# Substitutions in a minibinder against a Stygiobacter DUF1018 protein

Target sequence: MKANYKQIQLIKIAQKKLGIDNDTKLEQYGFYGVTTSKDLTPEQADDLIASYERAGFVVYTQPKTDAELKNIEMYGVGKDKYRTLDSRSRDFARSSKLRKIEALWREASESKTDDSLRIFIQNKTGVSHITMLFNEQADSIITALEAMRDRKRERSKIKMRAAR

Starting binder: MSKLEQMMKDLRLMQAEALADFLMQAEEEQAKKYFEQFAKDAKKMVKKLFSKKDAKKLSKEIDKLEEELWNDFMRELDDDDDDDRRRRRRRR

Folding the sequences together gives this model.
Amino acid sequence: MKANYKQIQLIKIAQKKLGIDNDTKLEQYGFYGVTTSKDLTPEQADDLIASYERAGFVVYTQPKTDAELKNIEMYGVGKDKYRTLDSRSRDFARSSKLRKIEALWREASESKTDDSLRIFIQNKTGVSHITMLFNEQADSIITALEAMRDRKRERSKIKMRAAR
Amino acid sequence: MSKLEQMMKDLRLMQAEALADFLMQAEEEQAKKYFEQFAKDAKKMVKKLFSKKDAKKLSKEIDKLEEELWNDFMRELDDDDDDDRRRRRRRR
């Protein structure tokens, strides 16, 4: 039983993002008794992916469950996500703001998905991805999302009082 | 580093991060569509921020990076980079 295409894809993406060279890849596969990622079992592939996540690789492969979203909201989006982008011109939003936007989206929106956030950003700014935001655009989005969150919280409080 | 050179460096980082994100979110066909749209929007951005001459240069770099990054990833995904069977065999 072998790892599926998506697991192999994630391994390759993580290796590229983490800058893992070929000798290191072979050593890591050797830990599982294989010489290629294609020979990993699904469990071994998940374990390798988890080791990359501990090294700073962040994985968002599908819509999150409510429990996962709650954990993200409590602990934030992965703290290393977008960090490579902090070497850009200071005109661009820093990774901390991008992570804040993702966290606020999951709290303030109903859909909570990355795809719906992309659409929201496109409607507000005209760009198709969070990584293109300048500081002032990111601040405007944060303000809008905080207002959405506050209105959602106020509706929740009114609903709770009415149900008493 | 000049503003033009800084933007070329920044674009590589942005396109690489966006590609990785799209591939984690979607299957290959849809991820390619998202990545193509990203490049289109990046070209619009540089047209607003730079002179016509510099924006044309950056737009060419964006197209080059789009093709380069996509092809590198697809080659790496299809390529068995862990395969000892690919040790050199020369036939005479």

The target is a DUF1018 domain-containing protein from an unclassified Stygiobacter, possibly just one domain of it. The site has two main regions. The binder's first and second helices cover one, built around target R88, F92, H129, M132 and F134. Its first and third helices meet the other, where target L10, I13 and F57 lie among several lysines.

All structures and changes in binding described here are computational predictions, unconfirmed by measurement. Each candidate is compared with the baseline, the best design up to that point.

## 1. M24S+D41E+E76I

This candidate is far inferior by the score, and yields no reliable pose. In the baseline, binder M24 on the first helix rests against target L10, I13 and F57, D41 hydrogen-bonds to target S128, and E76 pairs with target K16. Serine is short, glutamate moves the carboxylate outward, and isoleucine cannot form a salt bridge, so any of the three could be responsible.

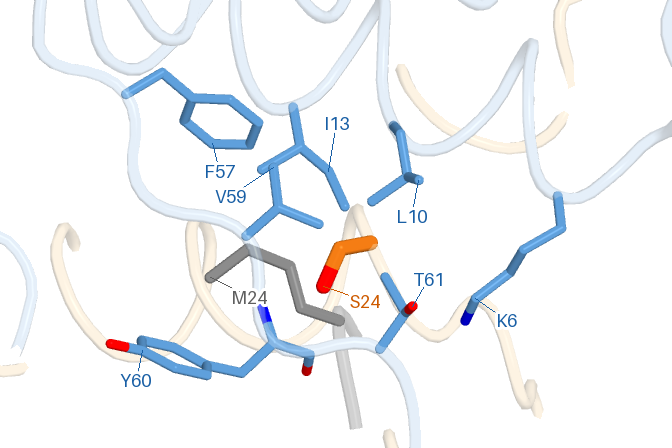
M24S overlaid on the earlier pose near target L10, I13 and F57, with the old side chain gray, the new one orange and target residues blue. Each close-up shows one of several predicted models, with close polar atoms joined by dashes; only those that persist from model to model count as bonds in the text.

## 2. L13Q+M24K+D79E

The score rates this combination far inferior, and its placement on the target is uncertain. Binder L13 and D79 have only glancing contacts to lose. M24K is the likelier culprit, since it would bring a positive charge to the hydrophobic target patch of L10, I13 and F57, though it is not tested alone.

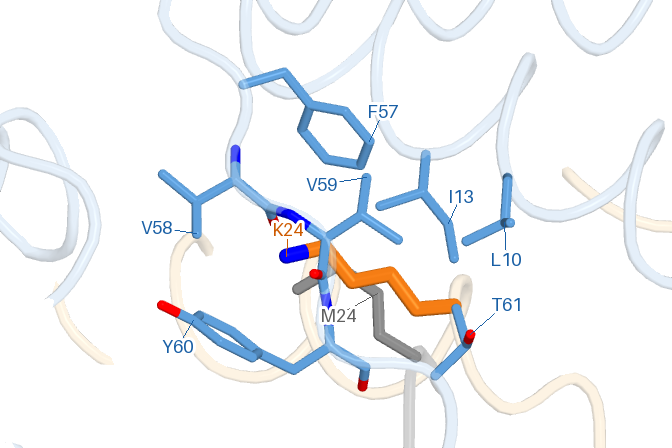
M24K overlaid on the earlier pose, with target L10, I13, F57 and Y60.

## 3. M7F+A18L

The pair is far inferior by the score, with no dependable model of the complex. On the first helix, binder M7 lies against target F92 and A18 against target H129. Both substitutions add bulk where the surfaces already meet, so crowding is a reasonable guess.

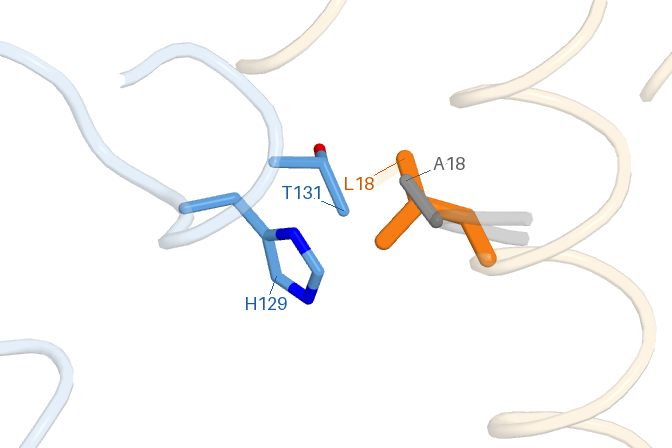
A18L overlaid on the earlier pose beside target H129 and T131.

## 4. M24Q+F73M

This candidate is superior by the score and becomes the baseline. Binder Q24 keeps the contact with target L10, gives up I13 and F57, and reaches Y60, hydrogen-bonding to the backbone of V58 and Y60. Glutamine has roughly methionine's reach, but its amide can satisfy exposed loop backbone.

On the third helix, binder M73 retains target I13 but not Q9, while E76 loses its salt bridge to target K16. The new hydrogen bonds plausibly explain the gain, but the two substitutions cannot be separated.

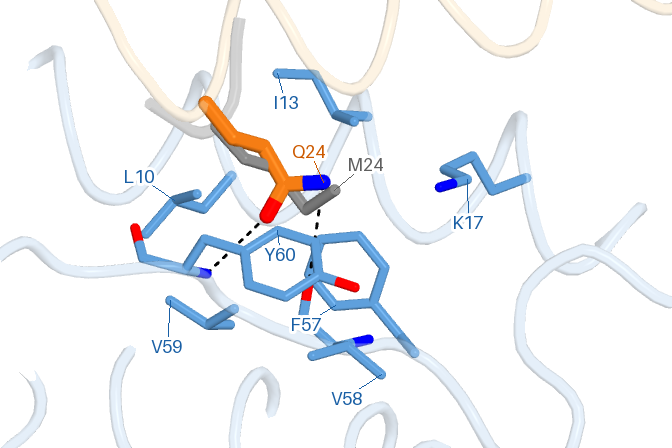
M24Q with target L10, I13, V58 and Y60.

## 5. A20S+Y34I+R87T

By the score, this set is inferior. Binder Y34, on the second helix, hydrogen-bonds to target D115 and R118; isoleucine still touches R118 but cannot make those bonds. Neither S20 nor T87 holds a persistent contact, and binder E17 loses its salt bridge to target K17. The lost polar interactions may account for the decline.

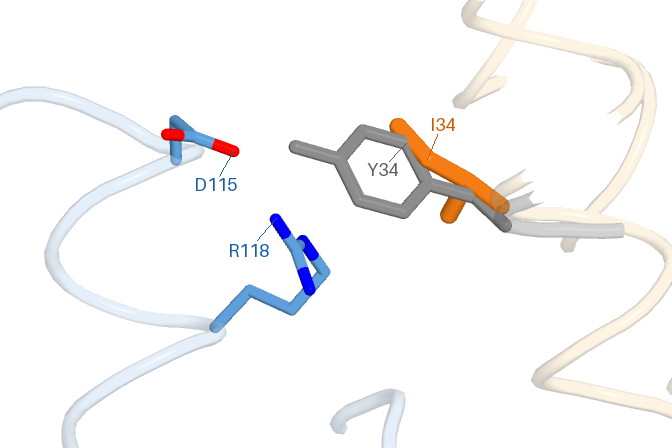
Y34I beside target D115 and R118.

## 6. F22L+L23I+M45R

The result is inferior by the score, and the binder shifts on the target. Binder L22 adds a contact with target R118, and I23 settles against target Q9, L10 and I13. R45 keeps methionine's hydrophobic partners and adds hydrogen bonds to target Q137 and the M132 backbone.

However, binder D10 leaves target F92, and Y34 loses its contacts with target D115 and, in part, R118. The local gains apparently do not compensate for the rearrangement.

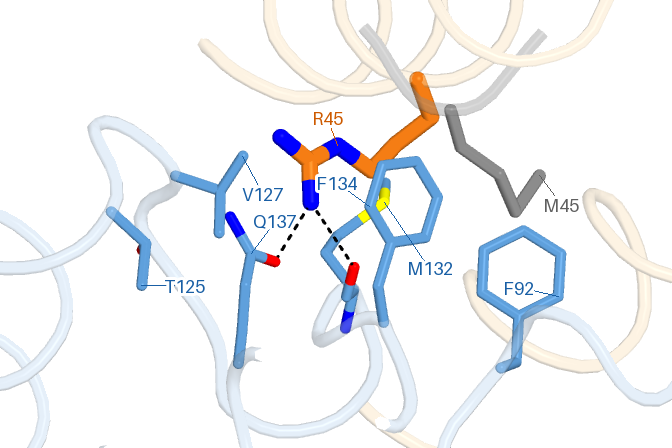
M45R with target F92, M132, F134 and Q137, the old binder overlaid on the new pose.

## 7. E76S+D81H

The score is essentially unchanged, so the baseline stays. Binder S76 gives up a salt bridge to target K25. In the loop after the third helix, H81 loses aspartate's bridge to target K12 and its hydrogen bonds around Y29 and T36. Binder D21 gains a bridge to target K81, but other contacts lapse. That so much can go suggests this acidic stretch contributes little.

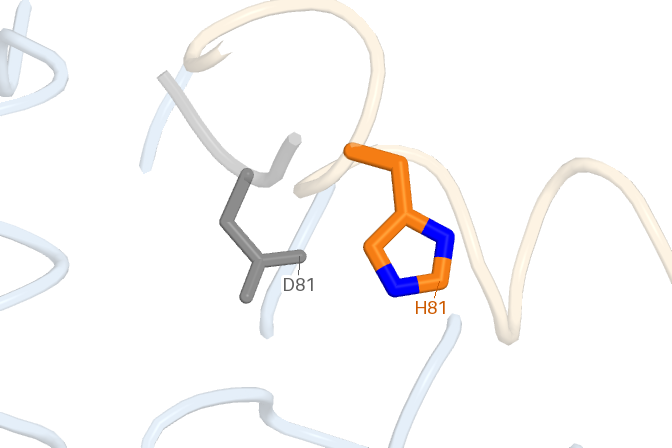
D81H, with the old binder overlaid on the new pose and no target residue close enough to draw.

## 8. L13F+A26I+Y34I

This trio scores as far inferior and gives no trustworthy pose. Binder L13 only grazes the target's T84–R88 stretch, and A26, in the loop after the first helix, grazes target K6. Larger side chains may not fit there, and Y34I again removes the hydrogen-bonding hydroxyl. The blame cannot be apportioned.

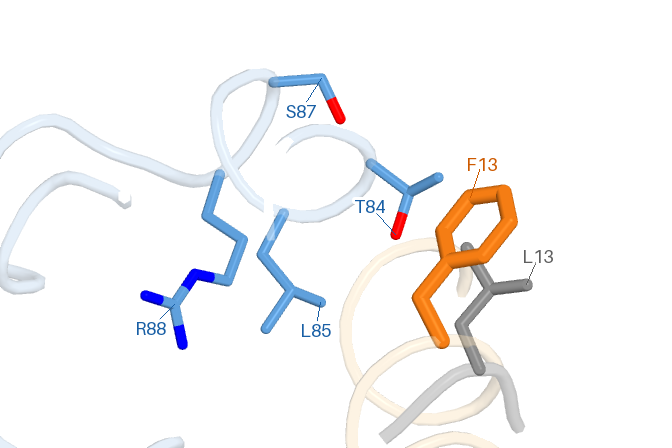
L13F near target T84, L85, S87 and R88.

## 9. L13M+E76D+D84E

This candidate is level with the baseline by the score and is not retained. Flexible M13 lies against target R88, the shorter D76 pairs with target K16 instead of K25, and binder position 84 remains uninvolved. These conservative changes seem to be tolerated without net benefit.

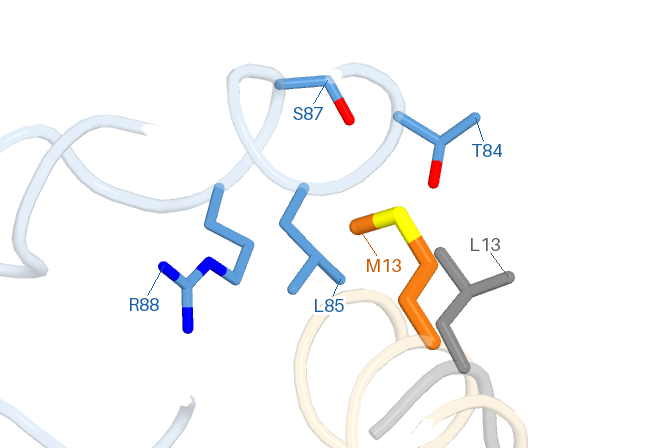
L13M near target L85 and R88.

## 10. Q6N+Y34D+E76G

Here the design is inferior by the score. Binder N6 loses a light touch on the target's S87–S89 stretch. D34 hardly reaches target R118 and no longer bonds to D115, whose charge it shares. G76 keeps a backbone hydrogen bond to target K12 but no salt bridge, and binder D10 slips off target F92.

Every candidate replacing Y34 has lost ground, although always with other substitutions present.

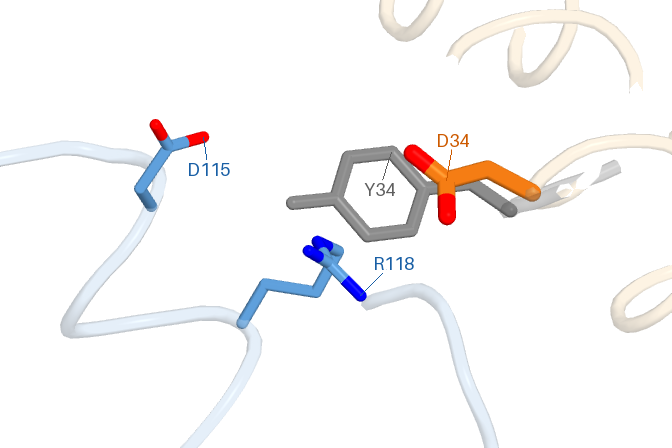
Y34D beside target D115 and R118.

## 11. D10A

This single substitution is far inferior by the score. Binder D10, on the first helix, lies against target R88 and F92 and hydrogen-bonds to the S89 backbone; alanine keeps only the R88 contact. Farther along, binder E17 loses target L85, and Q24 its bond to the target Y60 backbone. The aspartate therefore appears to anchor the helix as a whole.

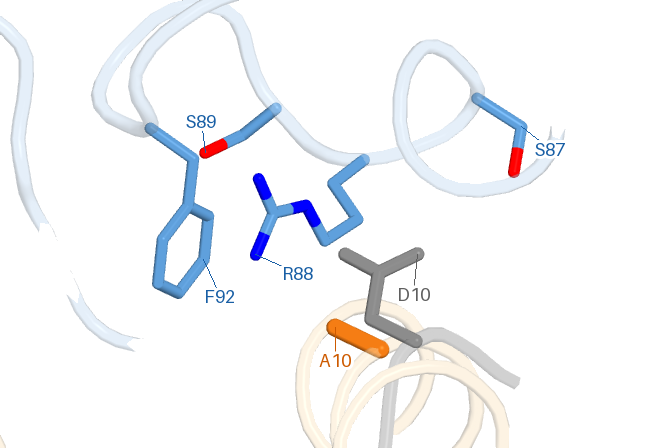
D10A with target R88, S89 and F92.

## 12. D72E+D81N

The score shows no real difference, and neither substitution is kept. Binder E72 loses a marginal contact with target K16, while N81 trades aspartate's polar network for a brush with target N22. The binder's E17 salt bridge and Q24 bond to target Y60 also lapse. As in candidate 7, D81 looks dispensable despite its extensive contacts.

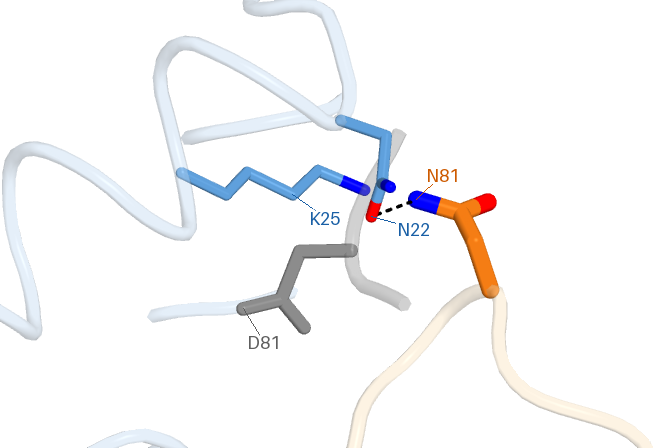
D81N near target N22 and K25, the old binder overlaid on the new pose.

## 13. A20S

On its own, A20S is superior by the score and joins the baseline. Binder A20 only skims target I13 and K17, whereas serine sits against K17; elsewhere, binder L77 loses target K12. A small polar group may suit the lysine's surroundings, although no new hydrogen bond explains the gain. The decline in candidate 5 thus probably comes from Y34I or R87T.

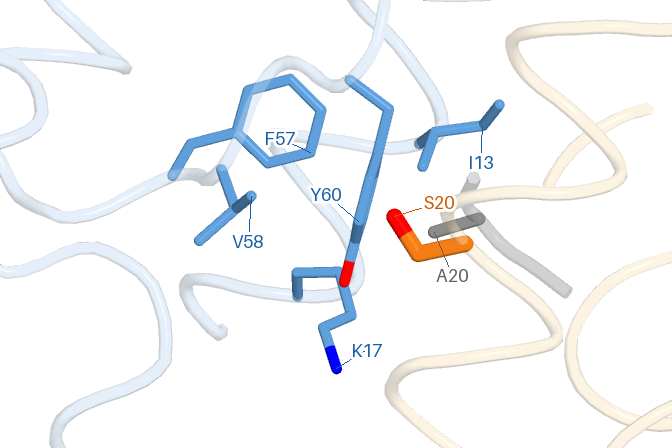
A20S with target I13, K17 and Y60.

## 14. R85E

The charge reversal leaves the score about where it was, and the baseline stands. This fourth-helix position has no lasting target contact with either side chain, consistent with its indifference.

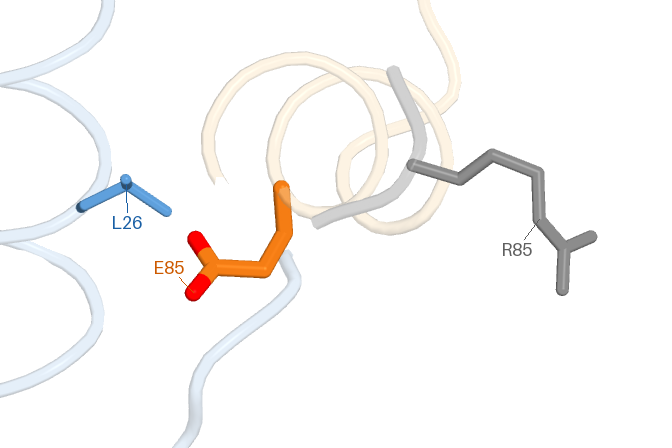
R85E near target L26, the old binder overlaid on the new pose.

## 15. D21M+E76D+R85E

The combination is superior by the score, and all three substitutions are kept. Binder M21 gives up aspartate's hydrogen bond to target H129 but stays against Y60, whose ring suits a nonpolar neighbour. D76 forms a salt bridge with target K16 in place of K25, and E85 remains out of contact.

Binder L13, D41 and L77 gain packing, while E17, A18 and Q25 lose some. Since R85E was neutral alone and E76D belonged to a neutral set, D21M is the likeliest contributor, but it is never isolated.

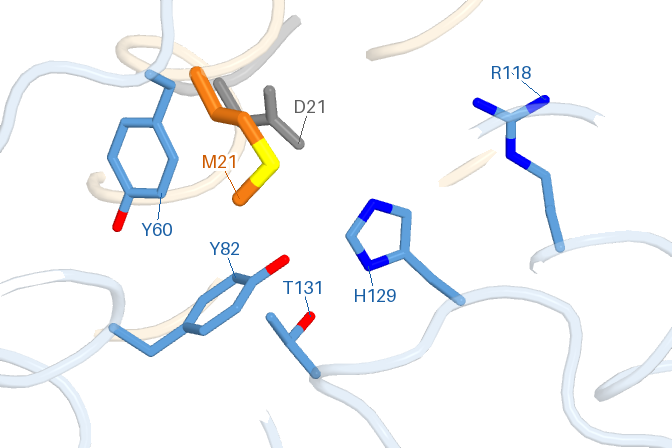
D21M with target Y60 and H129.

## The resulting design

Candidate 15 is the best overall, carrying A20S+D21M+M24Q+F73M+E76D+R85E. It is far superior to the start by the score, and its interface is predicted with confidence.

Final binder: MSKLEQMMKDLRLMQAEALSMFLQQAEEEQAKKYFEQFAKDAKKMVKKLFSKKDAKKLSKEIDKLEEELWNDMMRDLDDDDDDDERRRRRRR

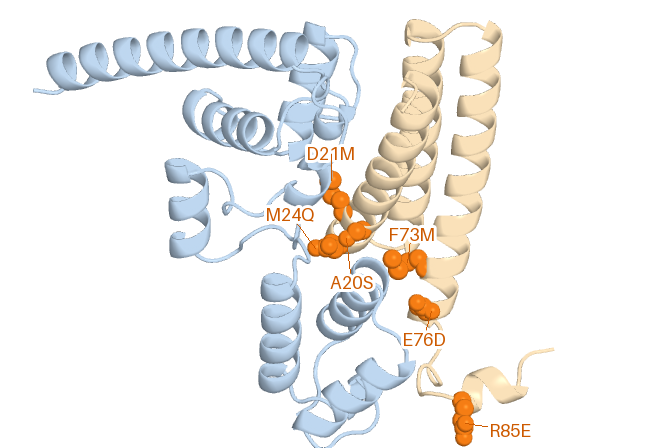
The final complex, with the target pale blue, the binder pale orange and side chains that differ from the start as orange spheres.

## What the target wants

The predictions favor a first helix secured at both ends. At one, binder D10 bonds to the target S89 backbone. At the other, Q24 and Q25 bond to the backbone of the target's V58–Y60 loop. Between them, the preferred design has E17 paired with target K17, a small serine at position 20 and methionine at 21 against target Y60.

Hydrophobic binder residues M7, M14, F22, F38, M45 and L49 cover target F92, H129, M132 and F134, with D41 bonding to target S128. On the third helix, M73 meets target I13, and aspartates at 72 and 76 complement target K16. Binder positions 81 and 85 appear permissive.

The clearest change to avoid is trimming D10 to alanine. With less certainty, because the evidence comes from combinations, the predictions also disfavor serine or lysine at 24, added bulk at 7, 18 or 26, glutamine or phenylalanine at 13, arginine at 45, and replacing Y34, even though that tyrosine is not among the final model's contacts.